Designing a nanobody against an N-acetyltransferase domain

The target is an N-acetyltransferase domain-containing protein from the Terrabacteria group. All structures and outcomes here come from computer predictions, and none has been checked by experiment.

Target sequence: MVTLRPMTEAEYQAFLEPSIREYAEDHVKDGEWSEEEALEKSRKEFYDLLPQGLETPNHYLFTIVNEEQQNVGMIWFMLHKRQGKLAAFIYDVKVDEPFRRRGYASQAFRELEHKVREFGGSKIALHVFGHNHGAIQLYTKLGYGVTNLHMAKDI

Starting nanobody: QVQLQESGGGSVQPGGSLTLSCAASGYTFIPPRTGWFRQAPGKENEGVAAITINSGRTTYADSVKGRFTISRDNAKDTVYLRMNSLKPEDTAIYYCASRVIYSIRRGSSTYWGQGTQVTVSS

Predicted starting complex, target first:
């Protein structure tokens, strides 16, 4: 069983810079951003999401902690109210490589459901790429349903 | 499927005012940033103003500071551009655009509206 604990400032800083770099690199790979501008654009988008860091209203960055008190990963979600209903949207989930394939991701999502219910939320939404079959299988097992699909065919 | 619909364009005399609206529909997540862009005949597309949806932080092009105000109504999923003291050089097609981040792990898109004409006759 895992617990979700708010990130410390040190954990946040250790998360932030690598995440900014990776996000920038992915957009260069996709051809959306030039190498020259990518890092600045990525930093701007992270600042748009988290202008007050860990204190940004409605954003929650948690460290996933196992029963042995080890930090095994993180979850970042936002709470938002839409049409009178409170819902969570997940921006990032990561289980660190040494701890993968031990059920920690599944346990973390179950704990997230409890957290979101405690906030008064009734929905959790996320985005997953179609090629990420493992994540899709996990989310299906946890009871997530598909709301949107983007499909393409080369001809 | 995000859709953006602009409205509020039209013709005005120099010194006049218009308010543009950008209504969003069809998304299950909140875009972090929405902004207005414009394209005048023979010119490149220019960023005009932008607002972050979660914090309300705004930015403006130097050419419109003090004259234009961007605002949001999150309950209506609508962003507004109030344009005062309009000049002939403000004549353009105005587009709203929303930057959506699906995941910090390779998921983002920019959605564009169809545009609305603003004409300031000299």
């Amino acid at each position: 069983m895992v617990t979700l604990r708010p990130m410390t400032e040190a954990e946040y800083q250790a998360f932030l810079e690598p995440s900014i770099r990776e996000y920038a690199e992915d957009h260069v790979k996709d051809g959306e951003w030039s190498e020259e501008e990518a890092l600045e654009k990525s930093r701007k988008e992270f600042y748009d999401l988290l202008p007050q860091g860990l204190e940004t209203p409605n954003h929650y960055l948690f460290t996933i902690v196992n029963e042995e008190q080890q930090n095994v990963g993180m979850i970042w979600f936002m709470l938002h109210k839409r049409q009178g209903k409170l819902a969570a949207f997940i921006y990032d989930v990561k289980v660190d490589e040494p701890f993968r394939r031990r059920g920690y991701a599944s346990q973390a999502f179950r704990e997230l459901e409890h957290k979101v219910r405690e906030f008064g939320g009734s929905k959790i939404a996320l985005h997953v790429f179609g090629h990420n079959h493992g994540a899709i299988q996990l989310y299906t097992k946890l009871g997530y349903g598909v709301t949107n699909l983007h499909m393409a065919k080369d001809i | 499927q995000v859709q953006l619909q602009e409205s509020g364009g039209g013709s005005v005399q120099p010194g006049g005012s218009l308010t543009l609206s950008c209504a969003a529909s069809g998304y299950t997540f909140i875009p972090p940033r929405t902004g207005w862009f414009r394209q005048a005949p023979g010119k490149e597309n220019e960023g005009v103003a932008a607002i972050t949806i979660n914090s309300g932080r705004t930015t403006y092009a130097d050419s419109v500071k003090g004259r234009f105000t961007i605002s949001r109504d999150n309950a209506k999923d609508t962003v507004y551009l109030r344009m005062n003291s309009l000049k002939p050089e403000d004549t353009a097609i105005y587009y709203c655009a929303s930057r959506v981040i699906y995941s910090i792990r390779r998921g983002s898109s920019t959605y564009w509206g169809q545009g609305t004409q603003v004409t300031v006759s000299s």

Numbering runs sequentially along each chain rather than following an antibody scheme. Throughout, the residues being changed are the nanobody's, and the partners they touch are the target's.

The starting design uses all three binding loops. CDR1 rests on the target's strands around Met78, Arg82 and Phe89, while CDR2 meets a helix at Asp48 and Leu49. CDR3 reaches the target's Phe46, Trp76 and Tyr91, with arginines pairing with nearby acids. Each step alters the best design so far, called the parent sequence.

Step 1. Ile104 to Gly comes with Gly107 to Ser. The isoleucine packs against Phe15, Phe46, Trp76 and Asp92 and shares a backbone hydrogen bond with Tyr91, while the glycine grazes Phe129. The predicted effect on affinity is detrimental. No reliable pose emerges, plausibly because glycine leaves an aromatic pocket empty.

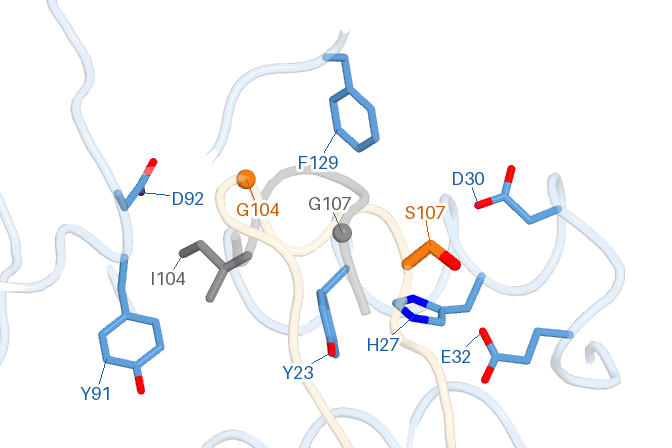
Ile104 to Gly and Gly107 to Ser, overlaid on the parent's pose near target Tyr91, Asp92 and Phe129, with old side chains gray, new ones orange and target residues blue. Each close-up shows one of several predicted models, with close polar atoms joined by dashes; some don't hold up in repeat predictions, and the text doesn't count them.

Step 2. Tyr27 to Trp, Thr52 to Tyr and Ile104 to Lys replace residues lying against Arg82, Asp48 and the aromatic pocket, respectively. In the model, the trio appears to impair binding. Placement is again uncertain. Burying lysine's charge could be costly, though the two larger rings may contribute.

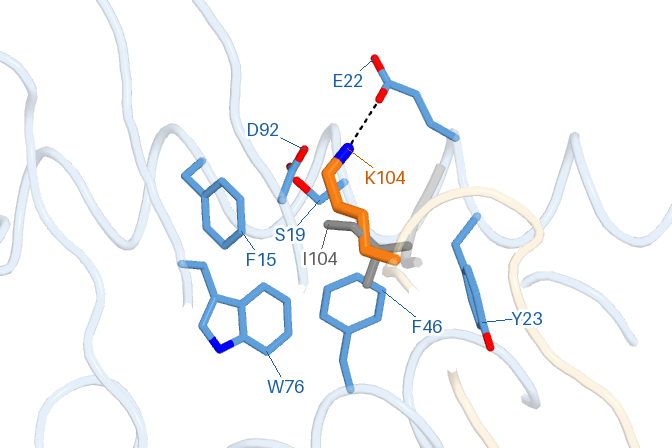
Ile104 to Lys, with target Phe15, Phe46, Trp76 and Asp92.

Step 3. The changes are Tyr27 to Asn, Arg99 to Gly and Arg105 to Trp. Tyr27 leans on Arg82, Arg99 forms salt bridges with Glu32 and Glu45, and Arg105 does so with Glu22 and Asp92. The variant is predicted to rank far below the parent sequence as a binder. It has no dependable pose, perhaps because two positive charges vanish from an acidic surface.

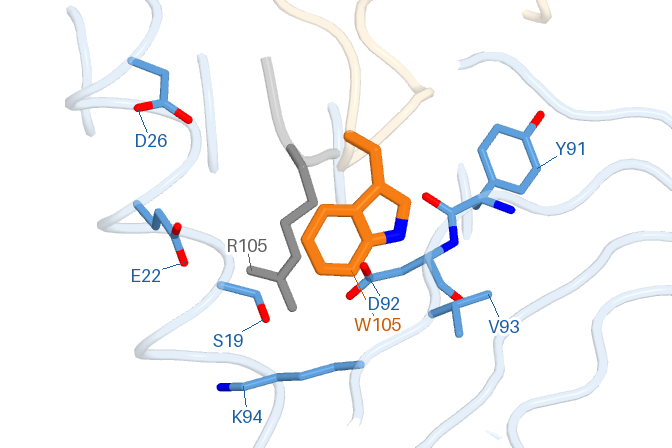
Arg105 to Trp, overlaid on the parent's pose near target Glu22, Asp92 and Lys94.

Step 4. Tyr102 to Asp removes a ring that packs against His127. This is expected to make the nanobody a much looser binder. The model cannot place it with confidence, suggesting that a short, charged side chain is a poor substitute for a broad aromatic face here.

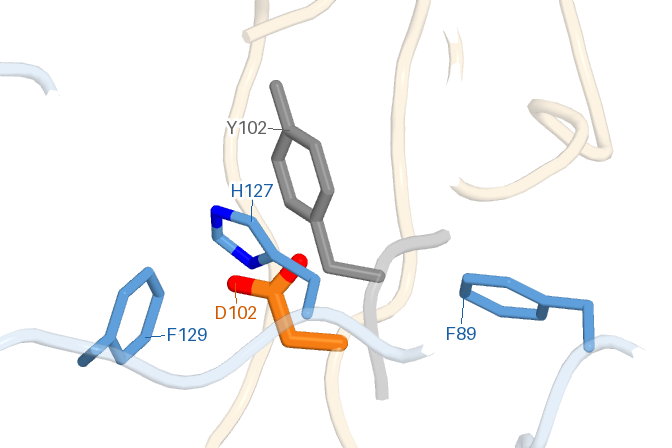
Tyr102 to Asp, with target Phe89, His127 and Phe129.

Step 5. Tyr27 to Val shrinks a side chain resting on Arg82. Relative to the parent sequence, the variant is predicted to bind better, and it is carried forward. Valine only brushes Arg82, but the nanobody's Ile30 moves onto target Phe89, and its Pro31 takes over target Met78 and His80. The benefit may come from this resettling of CDR1.

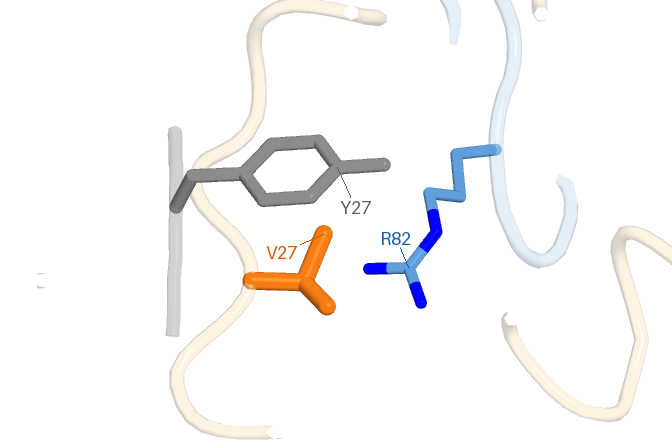
Tyr27 to Val, with target Arg82.

Step 6. Pro32 to Leu is paired with Ser108 to Ala. The proline now has no consistent partner, and the serine hydrogen-bonds to His27. The predicted effect on affinity is beneficial, so both stay. Leucine packs against Glu45, Asp48 and Leu49, while alanine makes only glancing contact. Leucine's reach onto the helix is a plausible cause, though neither change is tried alone.

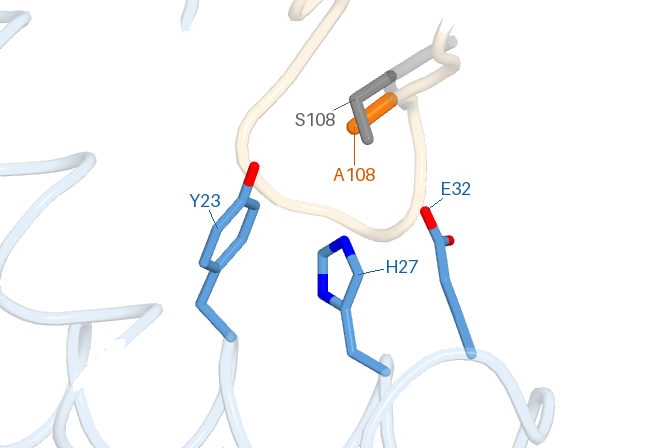
Ser108 to Ala, with target Tyr23, His27 and Glu32.

Step 7. Arg57 to Lys alters a salt bridge partner of Asp48, and Ser103 to Lys replaces a residue skimming Tyr23 and Tyr91. As modeled, the pair appears to weaken binding. Lys57 finds no lasting contact, and Lys103 only grazes Tyr91 and His127. The design seems to give up a charge pair for little in return.

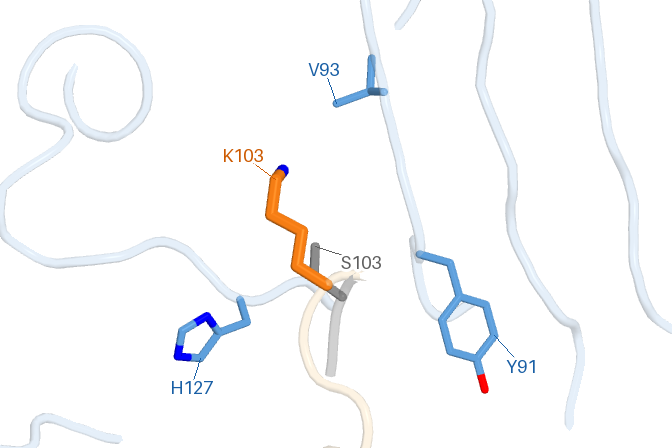
Ser103 to Lys, with target Tyr91, Val93 and His127.

Step 8. Arg105 to Ser is tried alone, at a position bridging to Glu22 and Asp92. The variant is expected to rank below the parent sequence as a binder. Serine makes faint contact with Asp26 and Phe129, and the nanobody's Arg106 also loses its salt bridge to target Asp26. In this pose, Arg105's charge pairs appear to matter.

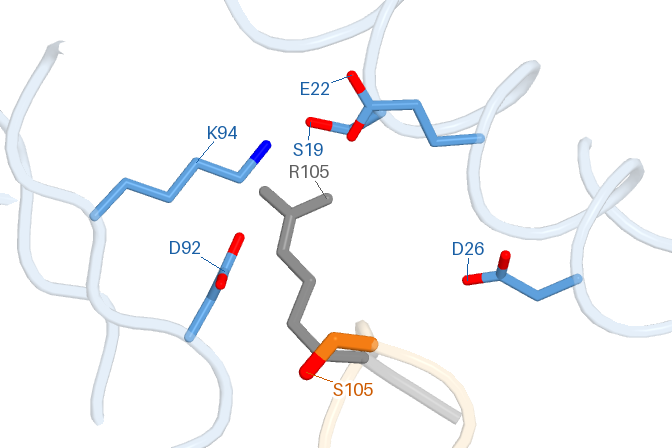
Arg105 to Ser, with target Glu22, Asp26 and Asp92.

Step 9. Thr28 to Met, Arg57 to Tyr and Arg105 to Met come together. Thr28 grazes Asn148, and the arginines hold the salt bridges just described. The combination is predicted to make a far looser binder. Met28 gains packing on Phe89 and Ala125, but neither arginine's replacement engages firmly. The lost charge pairs probably outweigh the added hydrophobic contact.

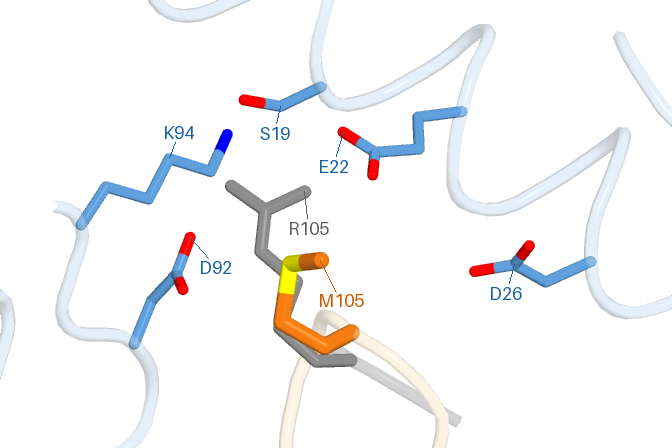
Arg105 to Met, with target Glu22, Asp92 and Lys94.

Step 10. The changes are Val27 to Tyr, Ile101 to Val and Ser103 to Ile. Val27's backbone hydrogen-bonds to Arg82, Ile101 packs on Glu45, Leu49 and Tyr91, and Ser103 skims Tyr23 and Tyr91. This variant is expected to bind better and becomes the parent sequence. The pose shifts, and Ile103 settles among Tyr23, Phe46, Leu49, Trp76, Tyr91 and Asp92, taking over much of the pocket that held Ile104. Val101 sits against Tyr23 and Leu49, and the restored Tyr27 spans Arg82, Ala87 and Lys123. Fuller hydrophobic packing may explain the gain, but the three changes cannot be separated.

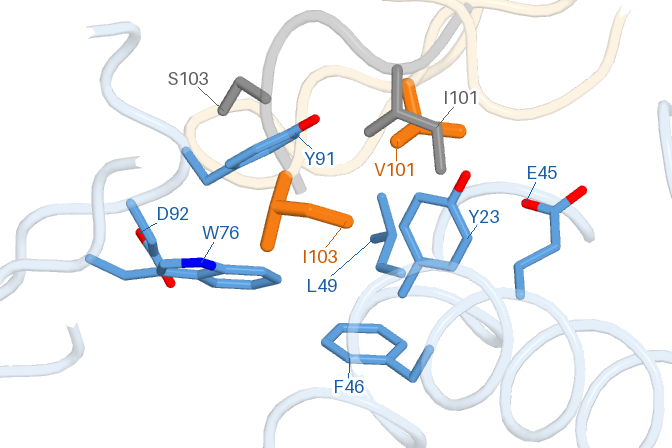
Ser103 to Ile and Ile101 to Val, with target Tyr23, Phe46, Leu49, Trp76 and Tyr91.

Step 11. Thr52 to Val joins Arg105 to Ser and Gly107 to Ser. Thr52 rests on Asp48, Arg105 now packs only on Phe129, and Gly107 brushes Tyr23 and His27. The expected effect on affinity is beneficial, and all three are kept. Val52 stays on Asp48, both serines pack against Phe129, and Ser105 hydrogen-bonds to His127. Unlike in step 8, Arg105 has no salt bridges to lose, which may be why serine now fits.

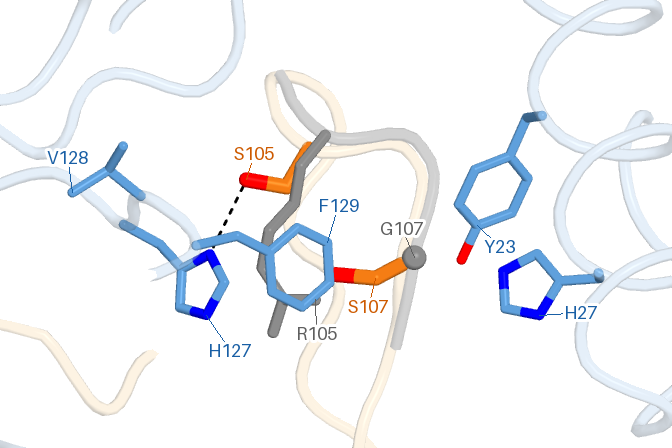
Arg105 to Ser and Gly107 to Ser, with target His127 and Phe129.

Step 12. Tyr27 to Thr, Tyr102 to Leu and Ile104 to Val each trim a side chain. Tyr27 covers Arg82, Ala87 and Lys123, Tyr102 covers Phe89 and His127, and Ile104 meets Tyr91 and Asp92. In the model, the changes appear to impair binding. Val104 keeps both contacts, but Leu102 loses Phe89 and Thr27 makes only a backbone bond to Arg82. The missing rings are the likelier cause.

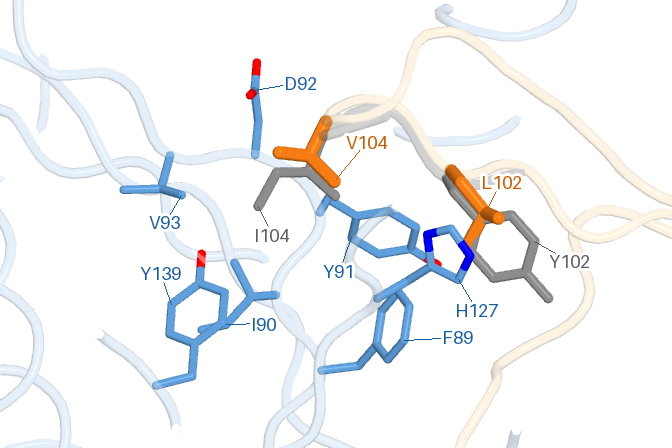
Ile104 to Val and Tyr102 to Leu, with target Phe89, Tyr91, Asp92 and His127.

Step 13. Val101 to Thr comes with Arg106 to Ile. The valine packs on Tyr23 and Leu49, while the arginine lies along Glu22, Tyr23 and Asp26, forming a salt bridge with the last. The result is predicted to rank below the parent sequence as a binder. Ile106 keeps the packing without the bridge, and the more polar Thr101 barely engages. Either loss could be responsible.

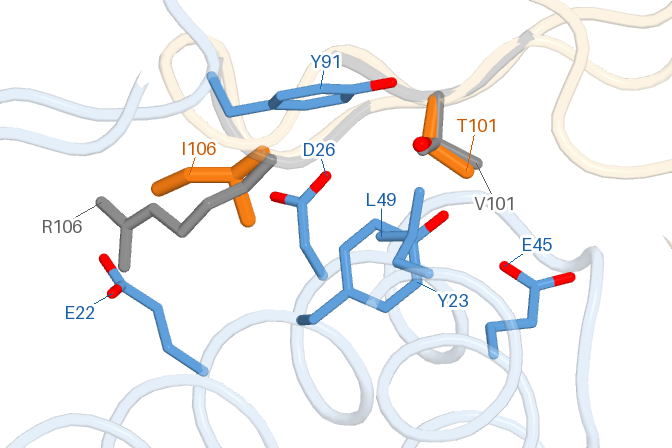
Arg106 to Ile and Val101 to Thr, with target Tyr23, Asp26 and Leu49.

Step 14. The changes are Gly26 to Pro, Tyr27 to Asp and Ser55 to Asn. Gly26's backbone bonds to Arg82, Tyr27 packs beside it, and Ser55 rests on Pro51. Together the changes are expected to make a looser binder. Pro26 keeps the bond and Asp27 pairs with Lys123, but Asn55 sits loosely, and the nanobody's Asn54 loses target Pro51 and His59. One new salt bridge apparently cannot offset the lost ring and weaker CDR2 contact.

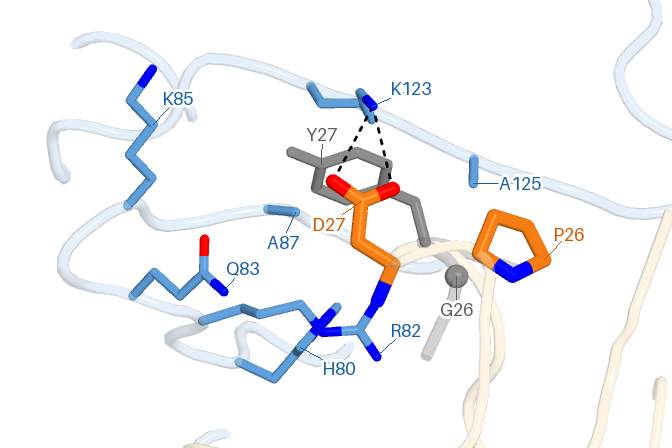
Tyr27 to Asp and Gly26 to Pro, with target Arg82, Ala87 and Lys123.

Step 15. Pro31 to Asp and Ser107 to Arg replace residues that graze Arg82 and pack on Phe129, respectively. Relative to the parent sequence, this variant is predicted to bind worse. Arg107 keeps Phe129 and adds salt bridges to Asp26 and Asp30, while Asp31 finds no partner. The contacts do not readily explain the drop, although the nanobody's Arg72 now approaches the like-charged target Arg82.

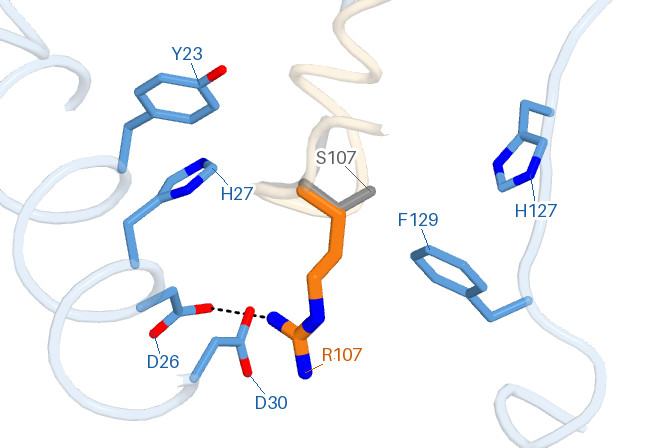
Ser107 to Arg, with target Asp26, Asp30 and Phe129.

Step 16. Tyr27 to Glu, Arg99 to Asp and Ser107 to Gly alter the packing around Arg82, the salt bridges to Glu32 and Glu45, and the contact with Phe129. The predicted effect on affinity is detrimental. Glu27 pairs with Lys123, but Asp99 disengages and Gly107 makes only light contact. Putting a negative charge where two target glutamates sit is a likely contributor.

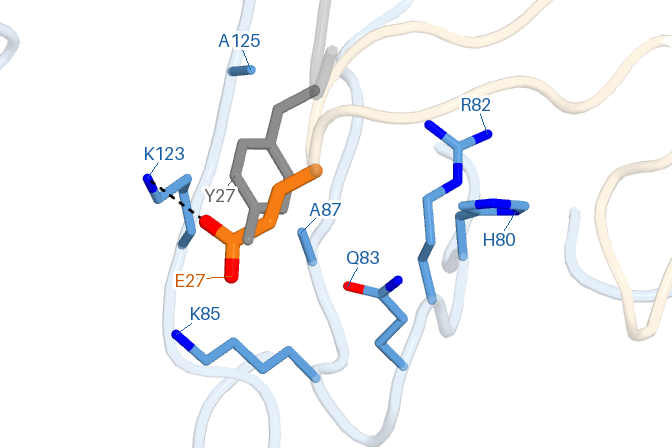
Tyr27 to Glu, with target Arg82, Lys85 and Lys123.

The best design is the one from step 11, predicted to bind far better than the start, with a confidently modeled interface. It carries Pro32 to Leu, Thr52 to Val, Ile101 to Val, Ser103 to Ile, Arg105 to Ser, Gly107 to Ser and Ser108 to Ala.

Final nanobody: QVQLQESGGGSVQPGGSLTLSCAASGYTFIPLRTGWFRQAPGKENEGVAAIVINSGRTTYADSVKGRFTISRDNAKDTVYLRMNSLKPEDTAIYYCASRVVYIISRSASTYWGQGTQVTVSS

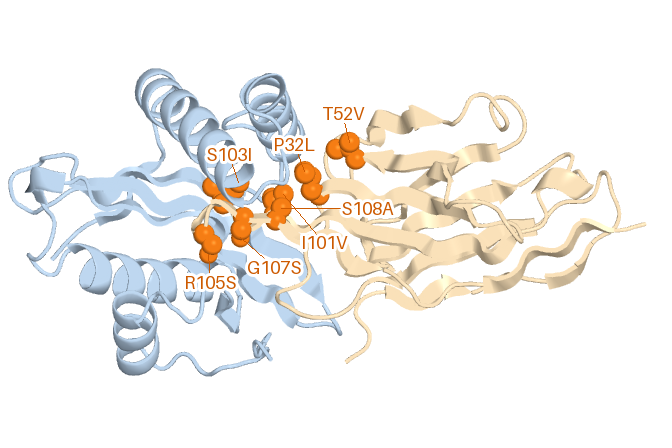
The final complex, with the target pale blue, the nanobody pale orange and side chains that differ from the start as orange spheres.

The predictions favor a hydrophobic core in CDR3. Ile103 fills the target's pocket around Phe46, Trp76 and Tyr91, flanked by Val101, an aromatic ring at 102 and the backbone bond from 104 to target Tyr91. Around this core, they favor arginines at 57, 99 and 106 facing the target's acids, and serines at 105 and 107 against target Phe129 in the final pose. In CDR1, Leu32 meets the helix and Tyr27 covers the patch around target Arg82, although valine does better there in the earlier pose. CDR2 adds hydrogen bonds from Asn54 to target Leu49 and His59.

The predictions discourage charged side chains at 102 to 104, losing an arginine while it holds a salt bridge, and trading packing for a new charge pair. Much of this rests on grouped changes, and as positions 27 and 105 show, the preferred residue can depend on how the nanobody sits.